# Tuning an antibody Fv against a DNA packaging protein

The antibody covered a mostly helical surface of a DNA packaging protein, spanning the N-terminal segment, a central loop with its following helix, and a helix near the C-terminus. All structures and binding outcomes here were computed from modelled complexes rather than measured.

Target: MLTLELEEVKNRLRVDHDFDDDEILGLIQASEQEIQGAVSGYGKANTFYKGNALYNLAVINQVGHHYENRSITSQFAKHNVAPSSLALIQSLRGAYALWKSEGSNIE

Starting Fv: VH: EVQLVQSGAEVKKPGSSVKVSCKASGGTFRFYLMSWVRQAPGQGLEWMGGIIPILGTTNYAQKFQGRVTITADESTSTAYMELSSLRSEDTAVYYCARTSPIGLPRSNDFVSWGQGTLVTVSS VL: NFMLTQPHSVSESPGKTVTISCTRSSGNIGYYNVYWYQQRPGSAPTTVIYRDDERPSGVPDRFSGSIDSSSNSASLTISGLKTEDEADYYCQSNTILYKYVVFGGGTKLTVL

The predicted pose of the binder on its target:
């Protein structure tokens, strides 16, 4: 599930052209799956992620990491989590535990 | 439950500055967006800016960039808004408003409002 | 940098239903949370809808919120109107990371 608009991500990355749009969209999707997988599992907590600034920042940092380290033949060859996203993932796990403990349904 | 208590009304001269405080009770202060919102007489709500301690970010509406400074003291759970170079058009009620930018806790994941602080700028 | 556009005023009789629209000028409204506030004269605003369609404790279920992605808008619907619902109503949304928070211009609800 995409929670970030392409143009907002491009603005954060200071990308002012459309040449890489399809690649950046793919990176957004992959980064959302990586971050959600590390926090709740992909697709399990959609209402927790919508509008979540910690999550948005983690995804943006992850997209930026992949985009800056892309290669011609394997843009995802380095599937490492960005260092800036690791601290955010820990914060998101804590926030998710609180959200879940209030009996909120997971979508 | 969250309560936001603001400092009292102020009367200021044009060209001066005002600093309004907003003390929050309840919740973990660093997890929230604290916004400052003003309302001139007979007018709507206007966002001035906000601070999110957990992100280390402070953002300002473009209209107020350069005149407003928003700060927070986590140890006292207090946010501050300082507006400089006051004009008569700055006469308004100033509100602090708190929401969770991360959706937690869910029972408090809505905007809580301070009581408002009237700032009158008179010549 | 976007605007939220609301009608300036709406009116309806007690017992009836009213809908107040809130249209976002740019960016997909469905990617952000929409909040609705009620403000009675002389009082601070209070929240009646958060996260598009949820109600804080104590808000009657005759208040409901919805999103329409095709028109890029949110709606506040108040059924079973009561005279105490007469107030100003504001919608609010934001950009990514809450870099900007935007309020709609407000709608005056008159209950006749």
């Amino acid at each position: 599930m995409l929670t970030l608009e392409l143009e907002e991500v491009k603005n954060r990355l200071r990308v002012d052209h459309d040449f890489d749009d399809d690649e950046i969209l793919g990176l957004i999707q992959a980064s959302e799956q990586e971050i959600q997988g590390a926090v709740s599992g992909y697709g399990k907590a959609n209402t927790f992620y919508k509008g979540n600034a910690l999550y948005n920042l983690a995804v943006i940092n992850q997209v930026g990491h992949h985009y800056e380290n892309r290669s011609i033949t394997s843009q995802f060859a380095k599937h490492n989590v960005a260092p800036s996203s690791l601290a955010l993932i820990q914060s998101l796990r804590g926030a998710y535990a609180l959200w879940k403990s209030e009996g909120s349904n997971i979508e | 439950e969250v309560q936001l208590v603001q400092s009292g009304a102020e009367v200021k001269k044009p060209g001066s500055s005002v600093k309004v405080s907003c003390k929050a009770s309840g919740g973990t202060f660093r997890f929230y967006l604290m916004s400052w919102v003003r309302q001139a007489p007979g007018q709507g709500l206007e966002w001035m800016g906000g601070i999110i301690p957990i992100l280390g970010t402070t953002n300002y509406a473009q209209k107020f960039q350069g005149r407003v400074t928003i700060t927070a003291d986590e140890s006292t759970s207090t946010a501050y808004m300082e507006l400089s170079s006051l004009r008569s058009e700055d006469t308004a009620v100033y509100y602090c408003a708190r929401t969770s930018p991360i959706g937690l806790p869910r029972s408090n994941d809505f905007v809580s409002w301070g009581q408002g602080t009237l700032v009158t700028v008179s010549s | 940098n976007f605007m939220l556009t609301q009608p300036h005023s709406v009116s309806e009789s007690p017992g009836k239903t009213v809908t107040i629209s809130c249209t976002r000028s740019s960016g997909n409204i469905g990617y952000y949370n929409v909040y609705w506030y009620q403000q009675r004269p002389g009082s601070a605003p209070t929240t009646v809808i958060y996260r598009d369609d949820e109600r804080p404790s104590g808000v009657p279920d005759r208040f409901s919120g919805s999103i329409d992605s095709s028109s890029n808008s949110a709606s506040l619907t108040i059924s079973g109107l009561k005279t105490e619902d007469e107030a100003d109503y504001y919608c609010q949304s934001n950009t990514i990371l809450y870099k900007y928070v935007v309020f709609g211009g407000g709608t005056k609800l008159t209950v006749l």

Numbering is sequential along each chain. Binder residues are labelled heavy or light, and all others belong to the target. Each mutant made two replacements in the running best, so neither could be judged alone.

## CDR-L3 and its neighbouring loops

With light T95R and light I96L, predicted engagement of the target waned sharply. In CDR-L3, light T95 had grazed E8, while light I96 had rested against L4, E8, N56 and I60. The mutant could not be placed reliably, leaving no new contacts to explain the drop.

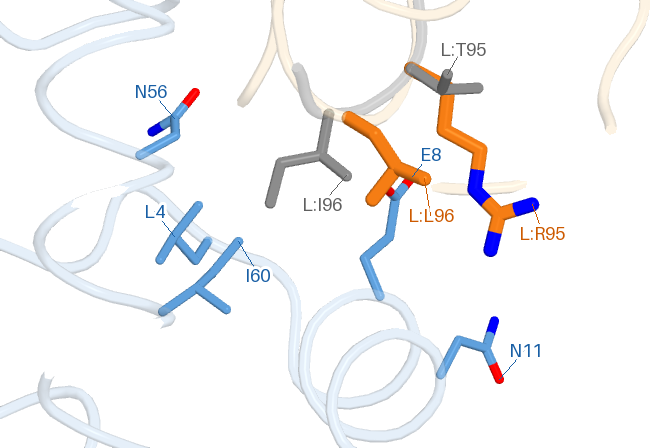
Light T95R and I96L overlaid on the earlier pose, with old side chains gray, new ones orange, and target L4, E8, N56 and I60 blue. Only one of the repeated predictions is pictured each time, with dashes for its possible hydrogen bonds; the description keeps to bonds found in a majority of the models.

According to the prediction, heavy P105L with light I96L made the binder worse at holding the target. Heavy position 105, in CDR-H3, only brushed E102 either way. Light L96 gained backbone hydrogen bonds to E8 and N56 but lost I60, perhaps because leucine branches differently from isoleucine.

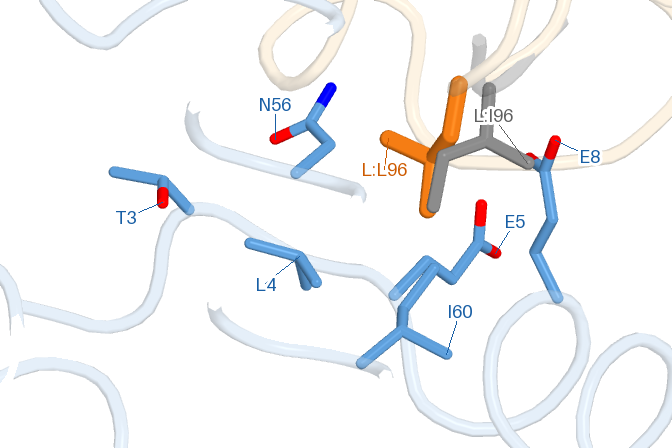
Light I96L among target L4, E8, N56 and I60.

Computed affinity following heavy R106H and light Y31R turned out lower. Heavy H106 traded arginine's backbone hydrogen bond to E102 for a bond to the G103 backbone. In CDR-L1, light Y31 had lain across L2, T3, L4 and E5. Arginine formed a salt bridge with E5 and bonded to the L2 backbone, but no longer packed against either leucine. Nearby hydrogen bonds to K50 and E5 also disappeared.

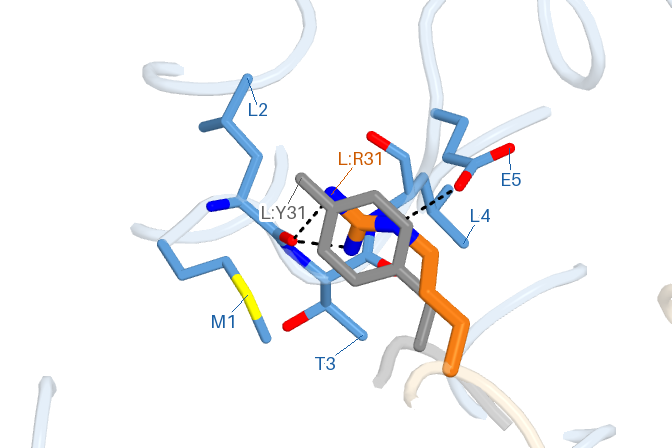
Light Y31R beside target L2, T3, L4 and E5.

Light N33G with light L97E left the modelled hold far looser than that of the running best. Light N33 had only skimmed K50 and G51, whereas light L97 had nestled among A53, N56, L57 and I60. No dependable pose emerged, but a carboxylate would plausibly be costly in that largely nonpolar patch.

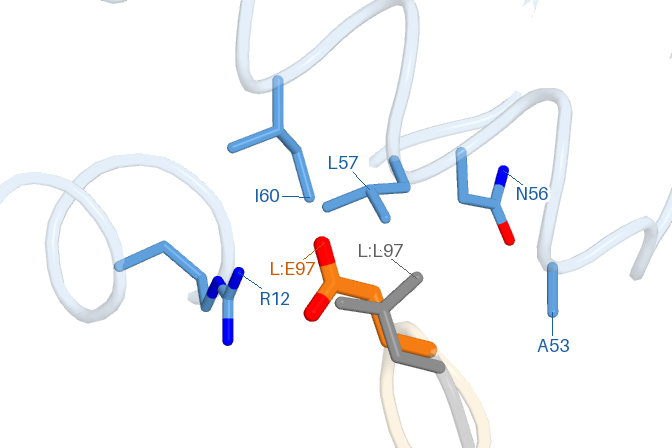
Light L97E overlaid on the earlier pose near target A53, N56, L57 and I60.

## The target's terminal regions

As a result of heavy F31Y and light Y31F, predicted affinity was gained, and this mutant became the running best. In CDR-H1, heavy F31 had made no lasting contact, but tyrosine reached L98. Light F31 kept the packing from L2 through E5, suggesting that the hydroxyl was dispensable there. Heavy R106 also picked up G103.

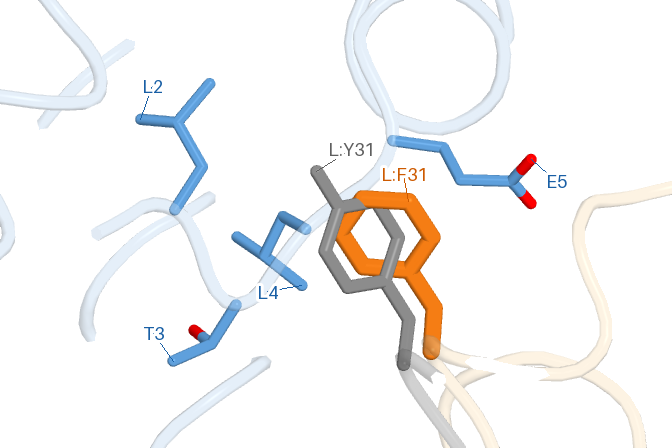
Light Y31F against target L2, T3, L4 and E5.

The modelled interface for heavy R106N with light Y98S was likely worse than that of the running best. Heavy N106 hydrogen-bonded to E102 but gave up arginine's packing against W99, E102 and G103. Light S98 scarcely reached A53, where the tyrosine had rested. CDR-H3 also lost backbone bonds to N52 and A53.

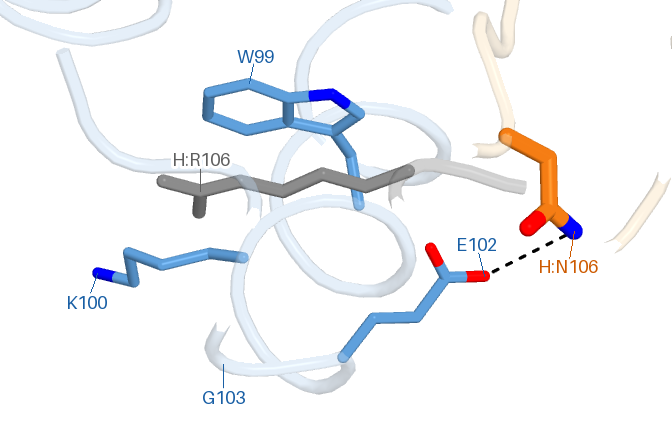
Heavy R106N near target W99, E102 and G103.

Predicted engagement waned with heavy L104M and light I96P. Heavy L104 had contacted A95, L98 and W99, whereas methionine merely grazed W99, and heavy R106 lost its packing on W99 and G103. Light P96 retained L4, E8 and N56 but not I60. Thinner packing at both sites may have contributed.

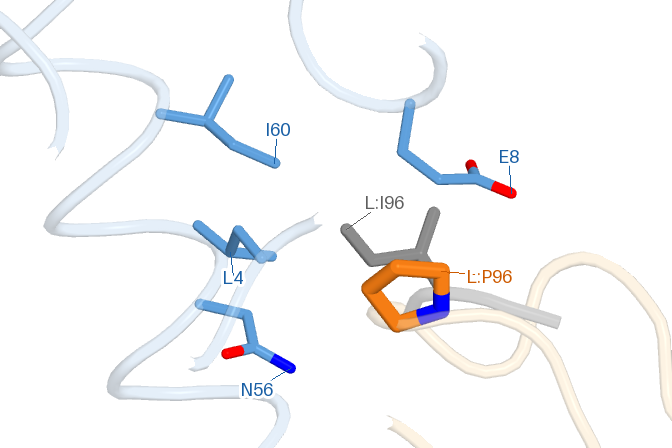
Light I96P among target L4, E8, N56 and I60.

Heavy R106Y with light F31N was predicted to make the binder worse at holding the target. Heavy Y106 kept none of arginine's steady contacts. Light N31 exchanged the ring's broad packing for hydrogen bonds to E5 and the T3 backbone, which apparently did not cover the combined losses.

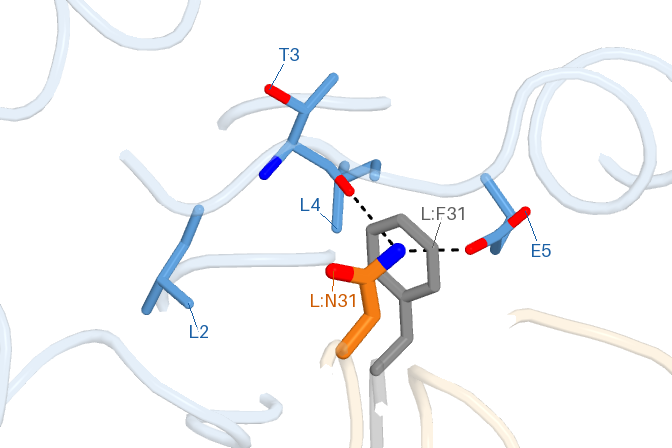
Light F31N beside target L2, T3, L4 and E5.

## The two CDR3 loops

Computed affinity following heavy I102V and light I96H turned out higher, and both were carried forward. Heavy V102 preserved the backbone bond to N52 and the L54 contact while adding packing against N52. Light H96 still sat against L4, E8 and N56, and now hydrogen-bonded to N56 and the E5 backbone, with its own backbone bonding to E8 and N56. It gave up I60, which light L97 covered. Histidine may suit this partly polar site because it can both pack and hydrogen-bond.

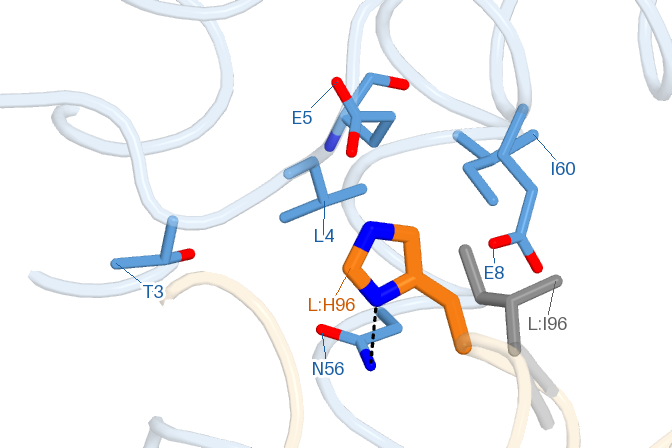
Light I96H among target L4, E5, E8, N56 and I60.

Light H96L with light L97D left the predicted hold much looser. Light L96 reached I60 but lacked histidine's side-chain hydrogen bonds. Light D97 made a salt bridge with R12 at the expense of leucine's packing against R12, N56, L57 and I60, probably a poor exchange.

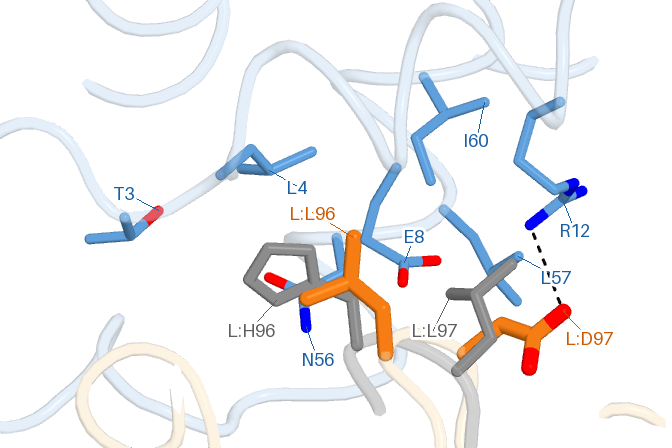
Light H96L and L97D near target E8, R12, N56, L57 and I60.

As a result of heavy G103R and light H96D, a great deal of predicted affinity was lost. Heavy G103 had lightly touched W99, and arginine found no stable partner. The binder adopted a different pose, in which light D96 paired with K100 instead of occupying histidine's site. Repulsion from E5 and E8 was one possible cause.

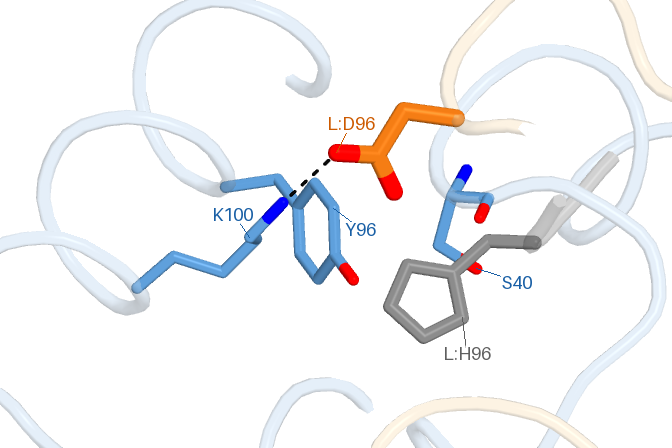
Light H96D near target S40, Y96 and K100, with the old binder overlaid on the new pose.

The modelled interface for heavy L104T with light T95N was likely better, making this the running best. Light N95 kept threonine's packing against E8 and added a hydrogen bond, as an amide readily can with a carboxylate. Heavy T104 retained A95 but lost L98 and W99, so its contacts offered no clear reason for a gain.

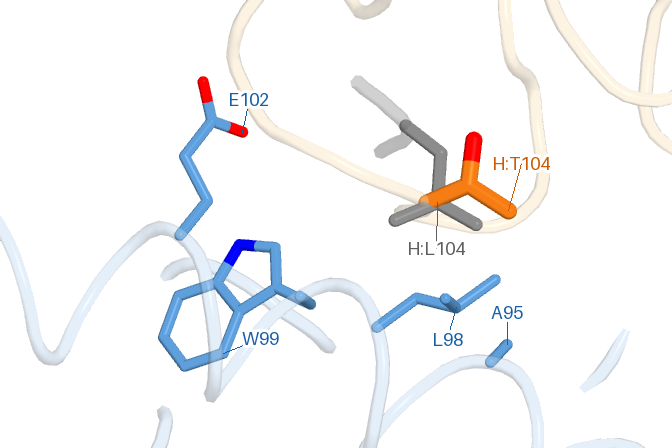
Heavy L104T beside target A95, L98 and W99.

Predicted engagement fell steeply with heavy G103D and light Y98S. Heavy G103 had sat just within reach of F48, N52 and W99, while light Y98 had leaned on A53 and bonded to the G51 backbone. Without a trustworthy pose, crowding by aspartate and loss of the ring remained guesses.

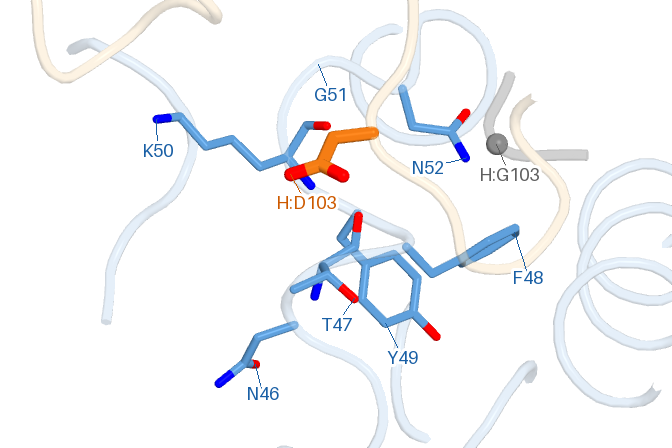
Heavy G103D overlaid on the earlier pose near target F48, G51 and N52.

According to the prediction, heavy R106S with light Y98G made the binder far worse at holding the target. These replacements removed the large side chains that had met W99 and E102, and G51 and A53, respectively. That lost surface may have mattered, although no reliable pose was available to check.

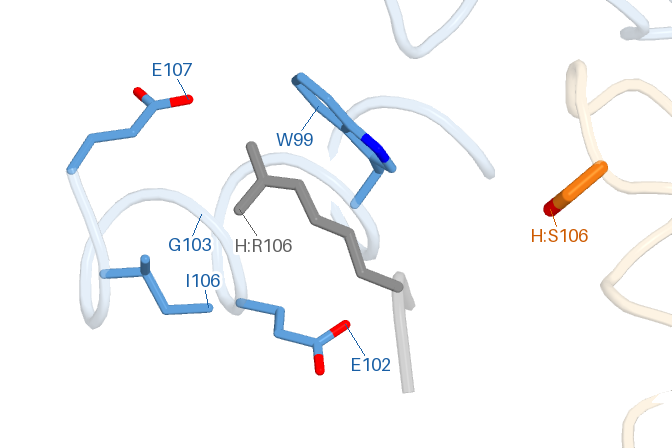
Heavy R106S overlaid on the earlier pose near target W99, E102 and G103.

Computed affinity following light H96L and light L97D, now tried on the updated running best, turned out lower. Histidine's side-chain bond to E5 disappeared, and light D97 again traded the nonpolar patch for a salt bridge with R12, this time close to the like charge of E8. Light Y32 also lost its hydrogen bond to E8, and light N95 its packing there.

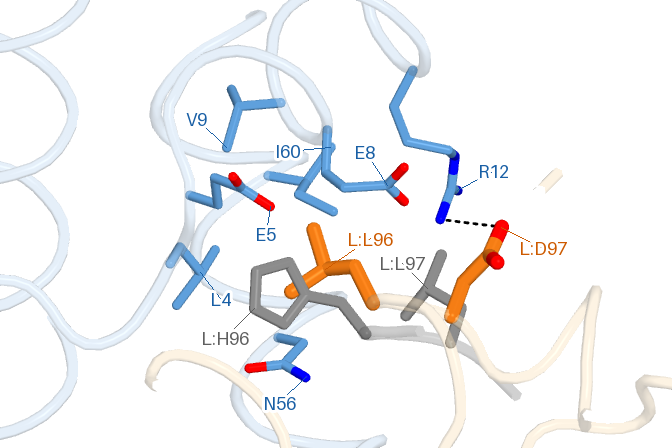
Light H96L and L97D among target E5, E8, R12, N56 and I60.

## The whole interface

The overall best design carried heavy F31Y, I102V and L104T with light Y31F, T95N and I96H, and was predicted to bind far better than the starting Fv.

Final Fv: VH: EVQLVQSGAEVKKPGSSVKVSCKASGGTFRYYLMSWVRQAPGQGLEWMGGIIPILGTTNYAQKFQGRVTITADESTSTAYMELSSLRSEDTAVYYCARTSPVGTPRSNDFVSWGQGTLVTVSS VL: NFMLTQPHSVSESPGKTVTISCTRSSGNIGFYNVYWYQQRPGSAPTTVIYRDDERPSGVPDRFSGSIDSSSNSASLTISGLKTEDEADYYCQSNNHLYKYVVFGGGTKLTVL

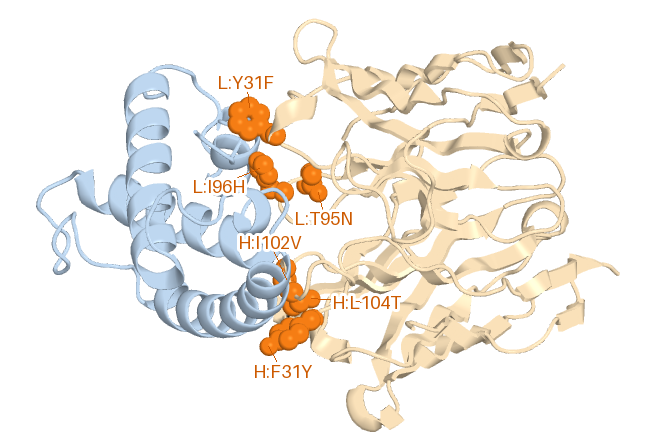
The final complex, with the target pale blue, the binder pale orange and the changed side chains as orange spheres.

On the light chain, the predictions favored an aromatic ring at light 31 across L2 through E5, neutral hydrogen-bonding side chains at light 95 and 96 around E8 and N56, leucine at light 97 against L57 and I60, and tyrosine at light 98 over A53. On the heavy chain, they favored tyrosine at heavy 31 against L98, a compact valine, glycine and threonine at heavy 102 to 104, and arginine at heavy 106 along W99 and E102.

With the caveat that replacements always came in pairs, the predictions disfavored acids at light 96 or 97, charged residues at heavy 103, loss of the rings at light 31 or 98, and every tested substitute for heavy R106. New salt bridges never rescued a mutant that had given up established packing.